Designing an antibody Fv against a bacterial DUF2188 domain-containing protein

An isoleucine in a loop of this bacterial DUF2188 domain-containing protein lies where both chains of the starting antibody meet it, amid a mix of hydrophobic, polar and charged residues. All structures and binding changes described here are computed predictions rather than measurements.

Target sequence: MTKKDYHVVPQGESWAVKREGAVRASSLHSTQKDAIDAGKQLAQTNRTELVIHSPNGLIRDSDSYGNDPNPPKDKKH

Starting antibody: VH: QITLKESGPTLVKPTQTLTLTCTVSGFSLTSNSVNWIRQPPGKALEWLGVINYKGETDYNAAFMSRLTITKDNSKNQVVLTMNNMDPVDTATYYCARLLLILGRNKFDYWGQGTLVTVSS VL: DIQMTQSPSSLSASVGDRVTITCKASQDIRKYVAWYQQKPGKAPKLLIYDASNLHTGVPDRFSGSGYGTDFTFTISSLQPEDIATYFCQQLYHNTVTFGQGTKLEIK

Computed backbone of the complex, before any changes:
């Protein structure tokens, strides 16, 4: 099963939400928080992971919205 | 053709400062990150640090007090400076590209490496 | 800091054998492990990224699996050119660390 993850990566002076393998960003945002919020919606819709990168490009965090049976949802902010 | 090549001294005395240059070709430093990684003889690889497309750096905490990574985009060069060298710093030093374009963190291209020996 | 403990440290196998190498991470790293091949005097060569994805141009006898802390690298049918040292590498929590390596020899 080869679902494509979404990534929040630095791009120029912005933060890009990119699907794996895509040349073009799905969206561009001025802050990482806004990119994470938008990327979360895409990852939830597609039942895949959101991979969050630091400014240096390394992976900071990831969140899975995949096929977990009865997955608990985070109720806090 | 994407290449990275390390150059600099092969012998350094204890307490001296090491300066290594990574010369890149086939990709732009304004759109890619370059990392420095070393391997002491017969031992595991150690990540030293990274410089991103904007010139921002991050360093391994174990080395950060004596590392500086800089670059010159127009010369296609990334420079590692490591102060206060000690014999335990004897290693092969590599520069490597971190690929971000395909949404993956992987070191897809490595230089051939340069052995730096630290001894009196 | 995230440590990668690799086993075995060395391994002898015959041509055609199935070879398995494992790595254990000191904490959850999701799928963010890569596997490298390194021959004497050469830079590491990427084989597998994200635990199970084969890097471009790598033969399909190489495979990987795992999630969380326990990861496995497999050569399905050992070839003479596979003599090398193999390393796992984690790439999570803004850090990069490598396993100690497994030296693979033909016996």

Numbering is sequential along each chain. Antibody residues are marked heavy or light, and all others belong to the target. Each mutant is made from and compared with the baseline, the best design so far.

1. Problem: Is light Tyr32 to Gly with light Asn94 to Gln an upgrade? Solution: No, it is a large predicted downgrade. In the baseline, light Tyr32 covers Val51 and Ile59 and hydrogen-bonds to Glu49 and Ser62, while light Asn94 bonds to Ser54 and Asn56. Removing the ring and lengthening the amide could both spoil the fit, but the mutant cannot be placed reliably on the target.

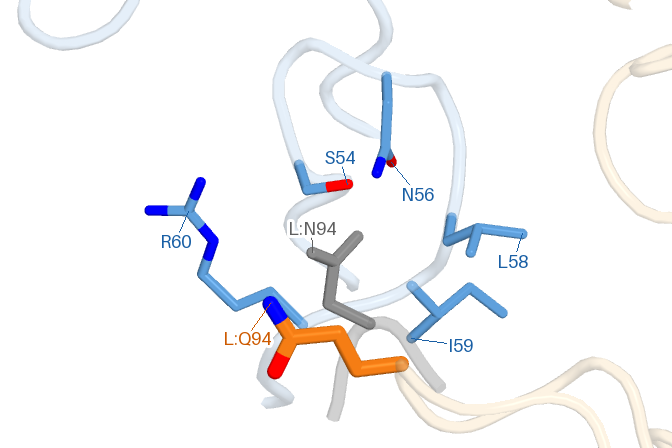
Light Asn94 to Gln near Ser54, Asn56 and Ile59, with the old side chain gray, the new one orange and target residues blue. Here and below, any dashes link polar atoms that lie close in one sampled model; a bond that most other predictions lack is treated as absent in the text.

2. Problem: Heavy Asn105 to Val with light His93 to Lys: good idea or bad idea for binding? Solution: Good idea; predicted affinity rises, and both enter the baseline. In CDR-H3, heavy Val105 gives up hydrogen bonds to His53 and Gly57 but still rests against Ile59. In CDR-L3, light Lys93 keeps the backbone bond to Ile59 and adds a salt bridge to Asp61. Either the nonpolar match or the charge pair could explain the gain.

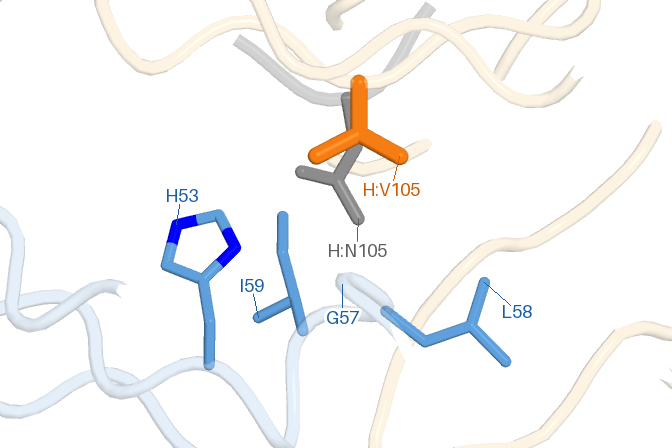
Heavy Asn105 to Val beside His53, Gly57, Leu58 and Ile59.

3. Problem: Does the mutant with heavy Asp58 to Tyr and light Arg30 to Gly bind more tightly than the baseline? Solution: No; predicted binding is far weaker. The replaced side chains hydrogen-bond to Asn56 and the Ser62 backbone, respectively. Losing either bond may matter, but no dependable model of the complex emerges.

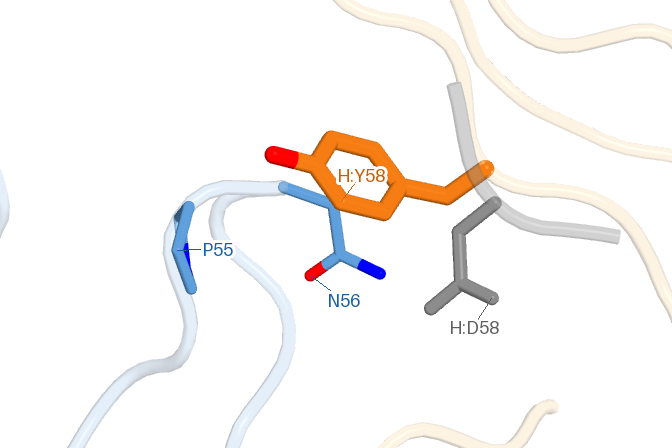
Heavy Asp58 to Tyr near Pro55 and Asn56.

4. Problem: Are light Arg30 to Asn, light Tyr92 to His and light Asn94 to Leu together an upgrade? Solution: No, a steep downgrade is predicted. Light His92 loses the tyrosine's packing against Asp61, and light Leu94 cannot hydrogen-bond to Ser54 and Asn56. New bonds from light Asn30 to Glu49 and Ser62 apparently fail to compensate.

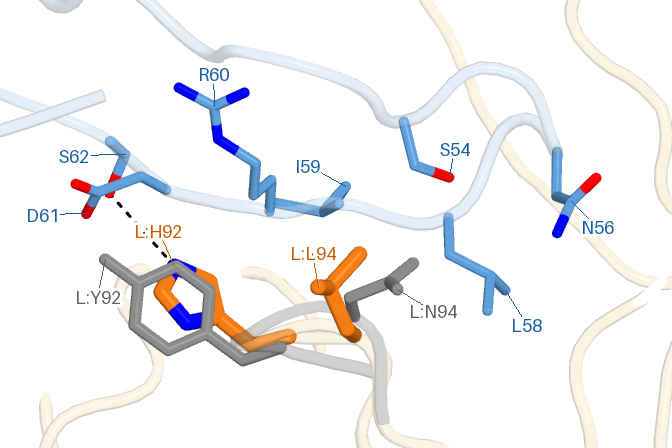
Light Asn94 to Leu and light Tyr92 to His near Ser54, Asn56, Ile59 and Asp61.

5. Problem: Light Tyr32 to Phe with light Lys93 to Arg: good idea or bad? Solution: Bad idea; modelled binding drops. Light Phe32 keeps the ring's packing but lacks the hydroxyl that bonds to Ser62. Light Arg93, though still positive, misses Asp61, and the salt bridge from heavy Arg104 to Glu20 also goes. Any of these losses could contribute.

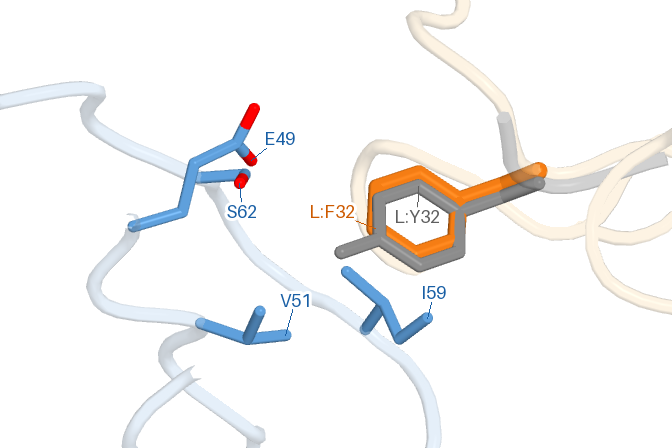
Light Tyr32 to Phe among Glu49, Val51, Ile59 and Ser62.

6. Problem: Do heavy Gly103 to Asn, light Lys31 to Asp and light Leu91 to Phe tighten binding? Solution: No; computed binding is much weaker. The mutant's position on the target is uncertain, so only the baseline offers clues. Heavy Gly103 bonds to His7 through its backbone and may lack room for a side chain. Light Lys31 pairs with Asp5, which an aspartate would likely repel, while light Leu91 only grazes Leu58 and Ile59.

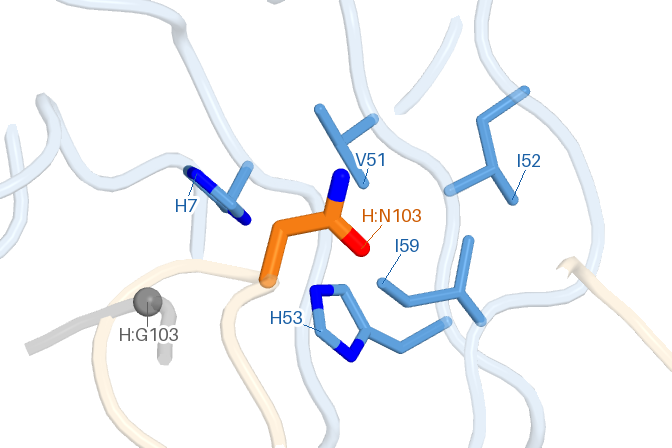
Heavy Gly103 to Asn, overlaid on the baseline's pose, near His7, Val51 and His53.

7. Problem: Is combining light Tyr32 to Phe, light Tyr92 to Val and light Asn94 to His an upgrade? Solution: No, it is a predicted downgrade. Light Val92 reaches Ile59 but no longer Asp61 or Ser62, and light Phe32 also loses Ser62. Light His94 trades bonds to Ser54 and Asn56 for contact with Arg60. The light chain seems to need these polar contacts around Ile59.

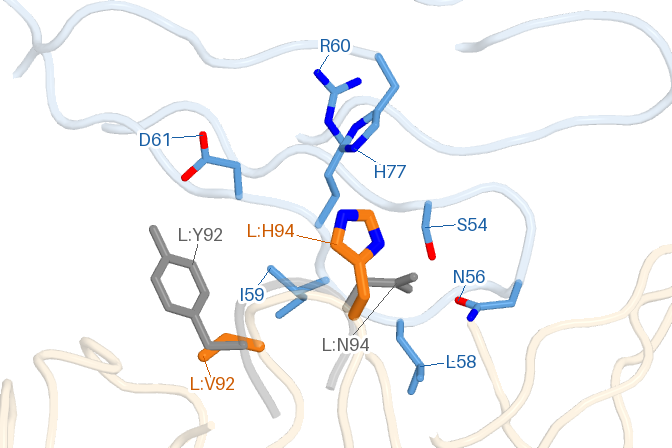
Light Asn94 to His and light Tyr92 to Val near Asn56, Ile59, Arg60 and Asp61.

8. Problem: Heavy Leu98 to Phe with light Tyr92 to Pro: good idea or bad? Solution: Bad idea; expected affinity falls. Heavy Phe98 meets Gly57 and Leu58 as the leucine does, but light Pro92 merely brushes Ile59. Light Tyr32 also loses Ser62 and light Lys93 its bridge to Asp61, suggesting that the missing ring supports its neighbours.

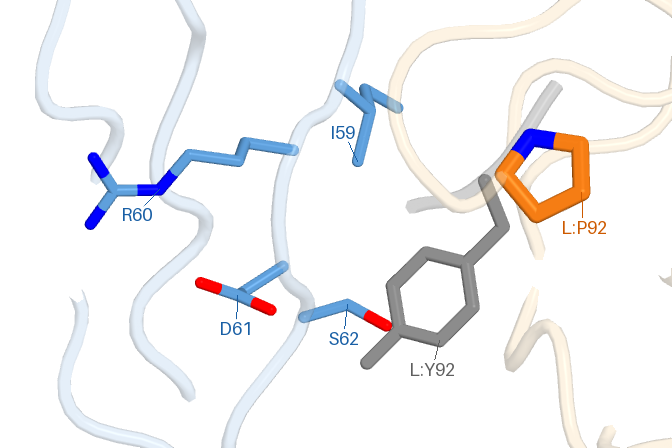
Light Tyr92 to Pro alongside Ile59 through Ser62.

9. Problem: Does the heavy Leu102 to Asn mutant bind more tightly than the baseline? Solution: Yes, it is predicted to, and it becomes the baseline. This CDR-H3 residue keeps its backbone bond to Gly21 and shifts its packing from Val23 to Ala22. Salt bridges form from heavy Lys54 to Glu13 and light Arg30 to Glu49, while light Lys31 loses Asp5 and light Tyr32 loses Ser62. A polar side chain may suit this target loop, though the contacts give no clear cause.

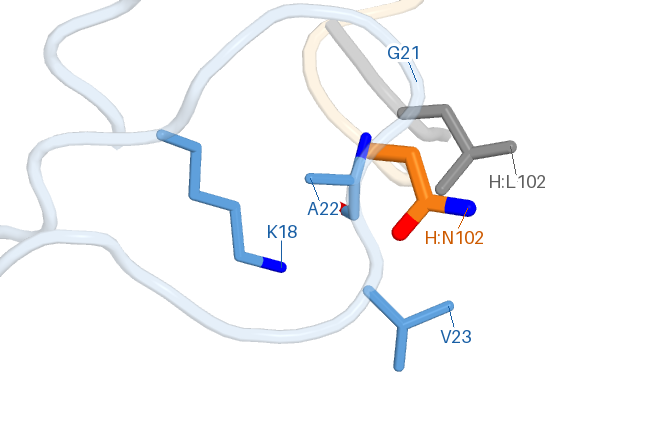
Heavy Leu102 to Asn beside Gly21, Ala22 and Val23.

10. Problem: Is heavy Asp58 to Pro an upgrade? Solution: No, this substitution alone is a large predicted downgrade. Proline touches Asn56 but cannot replace the aspartate's hydrogen bond to it. Heavy Asn52 loses its bond to Pro55 and heavy Lys54 its bridge to Glu13, so the rigid ring may also distort CDR-H2.

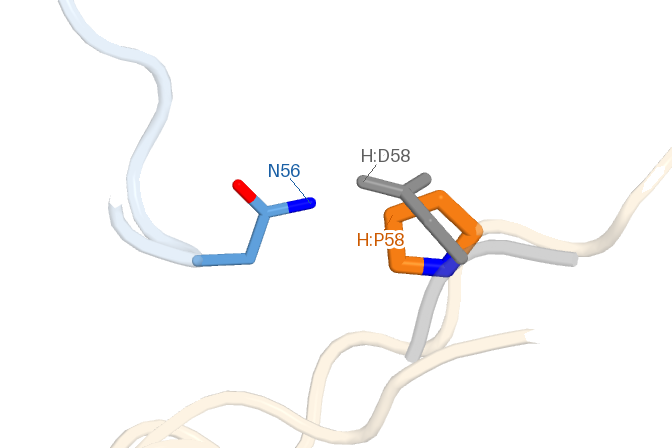
Heavy Asp58 to Pro next to Asn56.

11. Problem: Heavy Asp58 to His, heavy Leu100 to Met and light Lys93 to Leu: good idea or bad? Solution: Bad idea; predicted binding drops sharply. Heavy Met100 extends its packing from Val9 and Pro10 to His53 and Gly57. However, heavy His58 loses the Asn56 hydrogen bond and light Leu93 the Asp61 salt bridge, which probably outweighs the added packing.

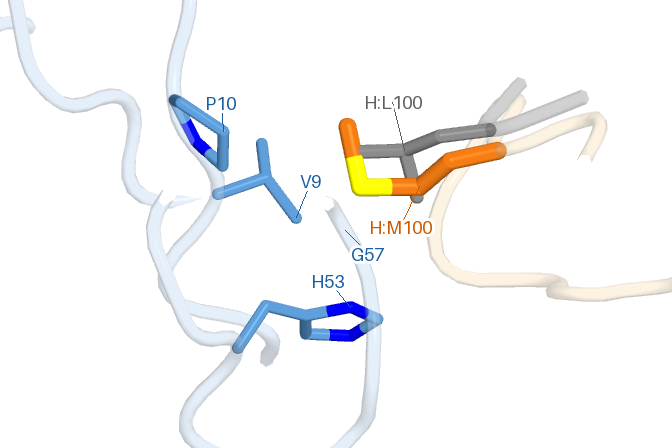
Heavy Leu100 to Met among Val9, Pro10, His53 and Gly57.

12. Problem: Is binding tighter with heavy Ser33 to Val, heavy Asp58 to His and heavy Leu100 to Ile? Solution: No; modelled binding is weaker. Heavy Val33, like the serine, hardly reaches Asn56, and heavy Ile100 leaves Val9 and Pro10 for Gly57. Heavy His58 again forfeits the bond to Asn56, a plausible contributor.

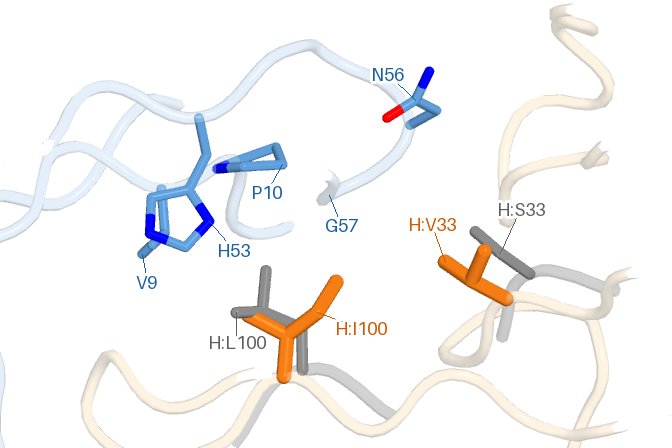
Heavy Leu100 to Ile and heavy Ser33 to Val near Val9, Pro10, Asn56 and Gly57.

13. Problem: Do heavy Asn52 to Gly, light Arg30 to Asn and light Tyr32 to Ile make an upgrade? Solution: No, the prediction is a downgrade. Heavy Gly52 loses hydrogen bonds to Pro55 and Asn56, light Asn30 reduces the Glu49 salt bridge to a hydrogen bond, and light Ile32 keeps Ile59 but loses Val51. The smaller side chains seem to leave the site less well covered.

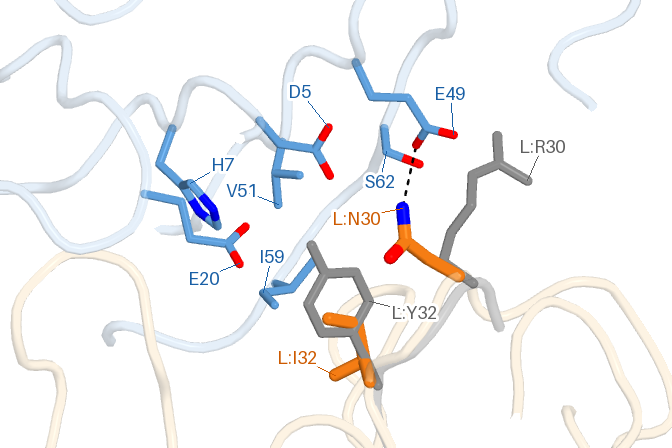
Light Arg30 to Asn and light Tyr32 to Ile near Glu49, Val51, Ile59 and Ser62.

14. Problem: Light Arg30 to Asn with light Lys93 to Asp: good idea or bad? Solution: Bad idea; computed affinity falls steeply. The salt bridges to Glu49 and Asp61 vanish, and light Asp93 loses even the backbone bond to Ile59. Heavy Val105 and light Tyr92 also slip off Ile59, perhaps because repulsion from Asp61 unsettles the region.

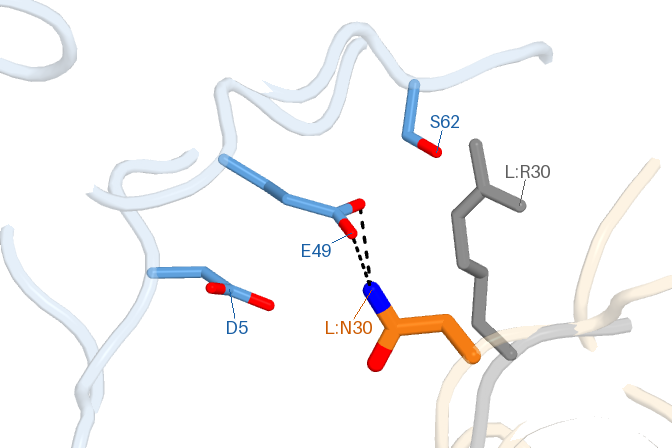
Light Arg30 to Asn near Asp5, Glu49 and Ser62.

15. Problem: Does the mutant with heavy Asn52 to Asp and light Tyr32 to Phe bind more tightly? Solution: Yes, tighter binding is predicted, and both are kept. Heavy Asp52 stays against Asn56 without the asparagine's hydrogen bonds, while heavy Ser33 bonds to the Asn56 backbone and heavy Leu100 gains His53 and Gly57. Light Phe32 covers Val51, Ile59 and now Ser62. Unlike in mutants 5 and 7, the replaced tyrosine has no hydrogen bond to the target, so removing its hydroxyl may cost little.

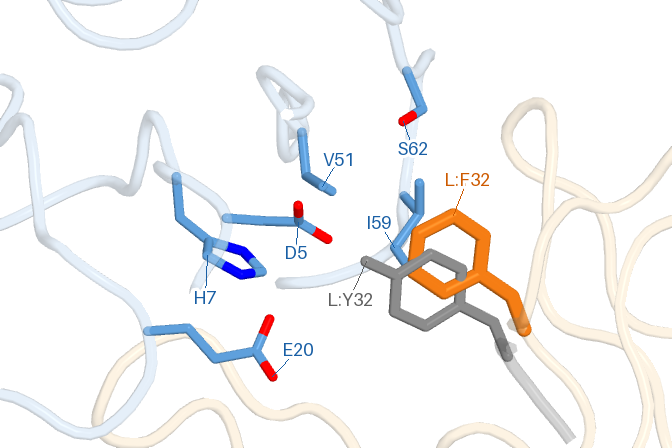
Light Tyr32 to Phe beside Val51, Ile59 and Ser62.

16. Problem: Are heavy Tyr53 to Ser, heavy Thr57 to Ala and heavy Lys106 to Arg an upgrade? Solution: Yes, a predicted upgrade, and all are kept. None of the new residues holds a lasting contact with the target, and the tyrosine's bond to the Gly12 backbone goes. Heavy Asp58 bonds to Asn56 and light Val96 meets Leu58, while heavy Leu100 lets go of His53 and Gly57. The benefit may be indirect; these contacts do not clearly explain it.

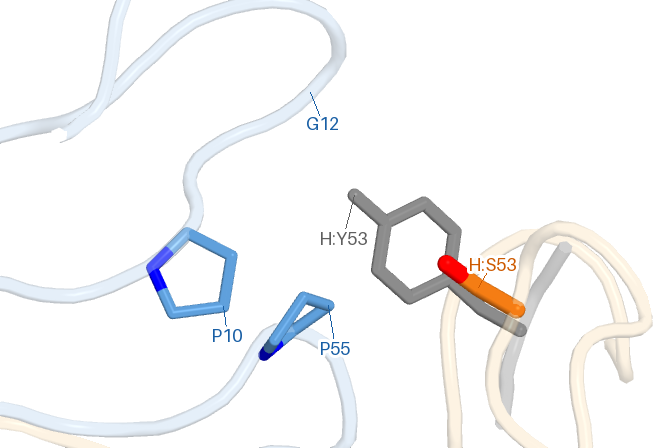
Heavy Tyr53 to Ser near Pro10, Gly12 and Pro55.

Mutant 16 is the best design overall, with a confidently modelled interface and far better predicted binding than the start. It carries heavy Asp52, Ser53, Ala57, Asn102, Val105 and Arg106, plus light Phe32 and Lys93.

Final antibody: VH: QITLKESGPTLVKPTQTLTLTCTVSGFSLTSNSVNWIRQPPGKALEWLGVIDSKGEADYNAAFMSRLTITKDNSKNQVVLTMNNMDPVDTATYYCARLLLINGRVRFDYWGQGTLVTVSS VL: DIQMTQSPSSLSASVGDRVTITCKASQDIRKFVAWYQQKPGKAPKLLIYDASNLHTGVPDRFSGSGYGTDFTFTISSLQPEDIATYFCQQLYKNTVTFGQGTKLEIK

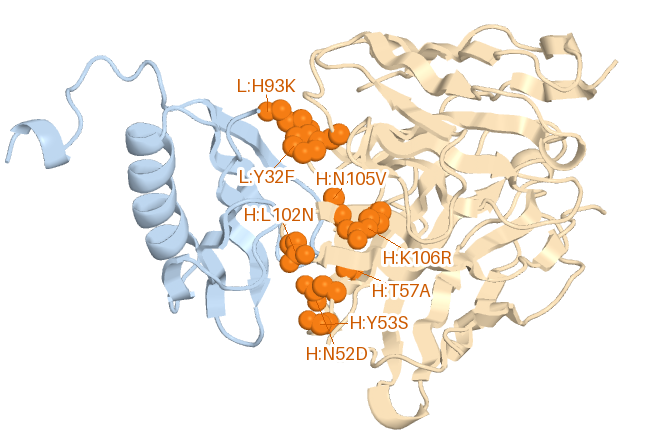
The final complex, with the target pale blue, the antibody pale orange and side chains that differ from the start as orange spheres.

The predictions favor a binder that grips the target from Ser54 to Ser62. Around Leu58 and Ile59 they favor nonpolar surfaces: aromatic rings at light 32 and 92, and aliphatic side chains at heavy 98, heavy 105 and light 96. Short polar side chains, heavy Asp58 and light Asn94, suit Asn56 and Ser54, while positive light Arg30 and light Lys93 match Glu49 and Asp61. Beside Gly21, asparagine outperforms leucine at heavy 102, the only gain traced to a single substitution.

The predictions argue most directly against proline at heavy 58. Combined substitutions also caution against other replacements there, removing the rings at light 32 or 92, and replacing light Arg30, light Lys93 or light Asn94. Extra hydrophobic contact is not expected to repay the loss of these hydrogen bonds and salt bridges.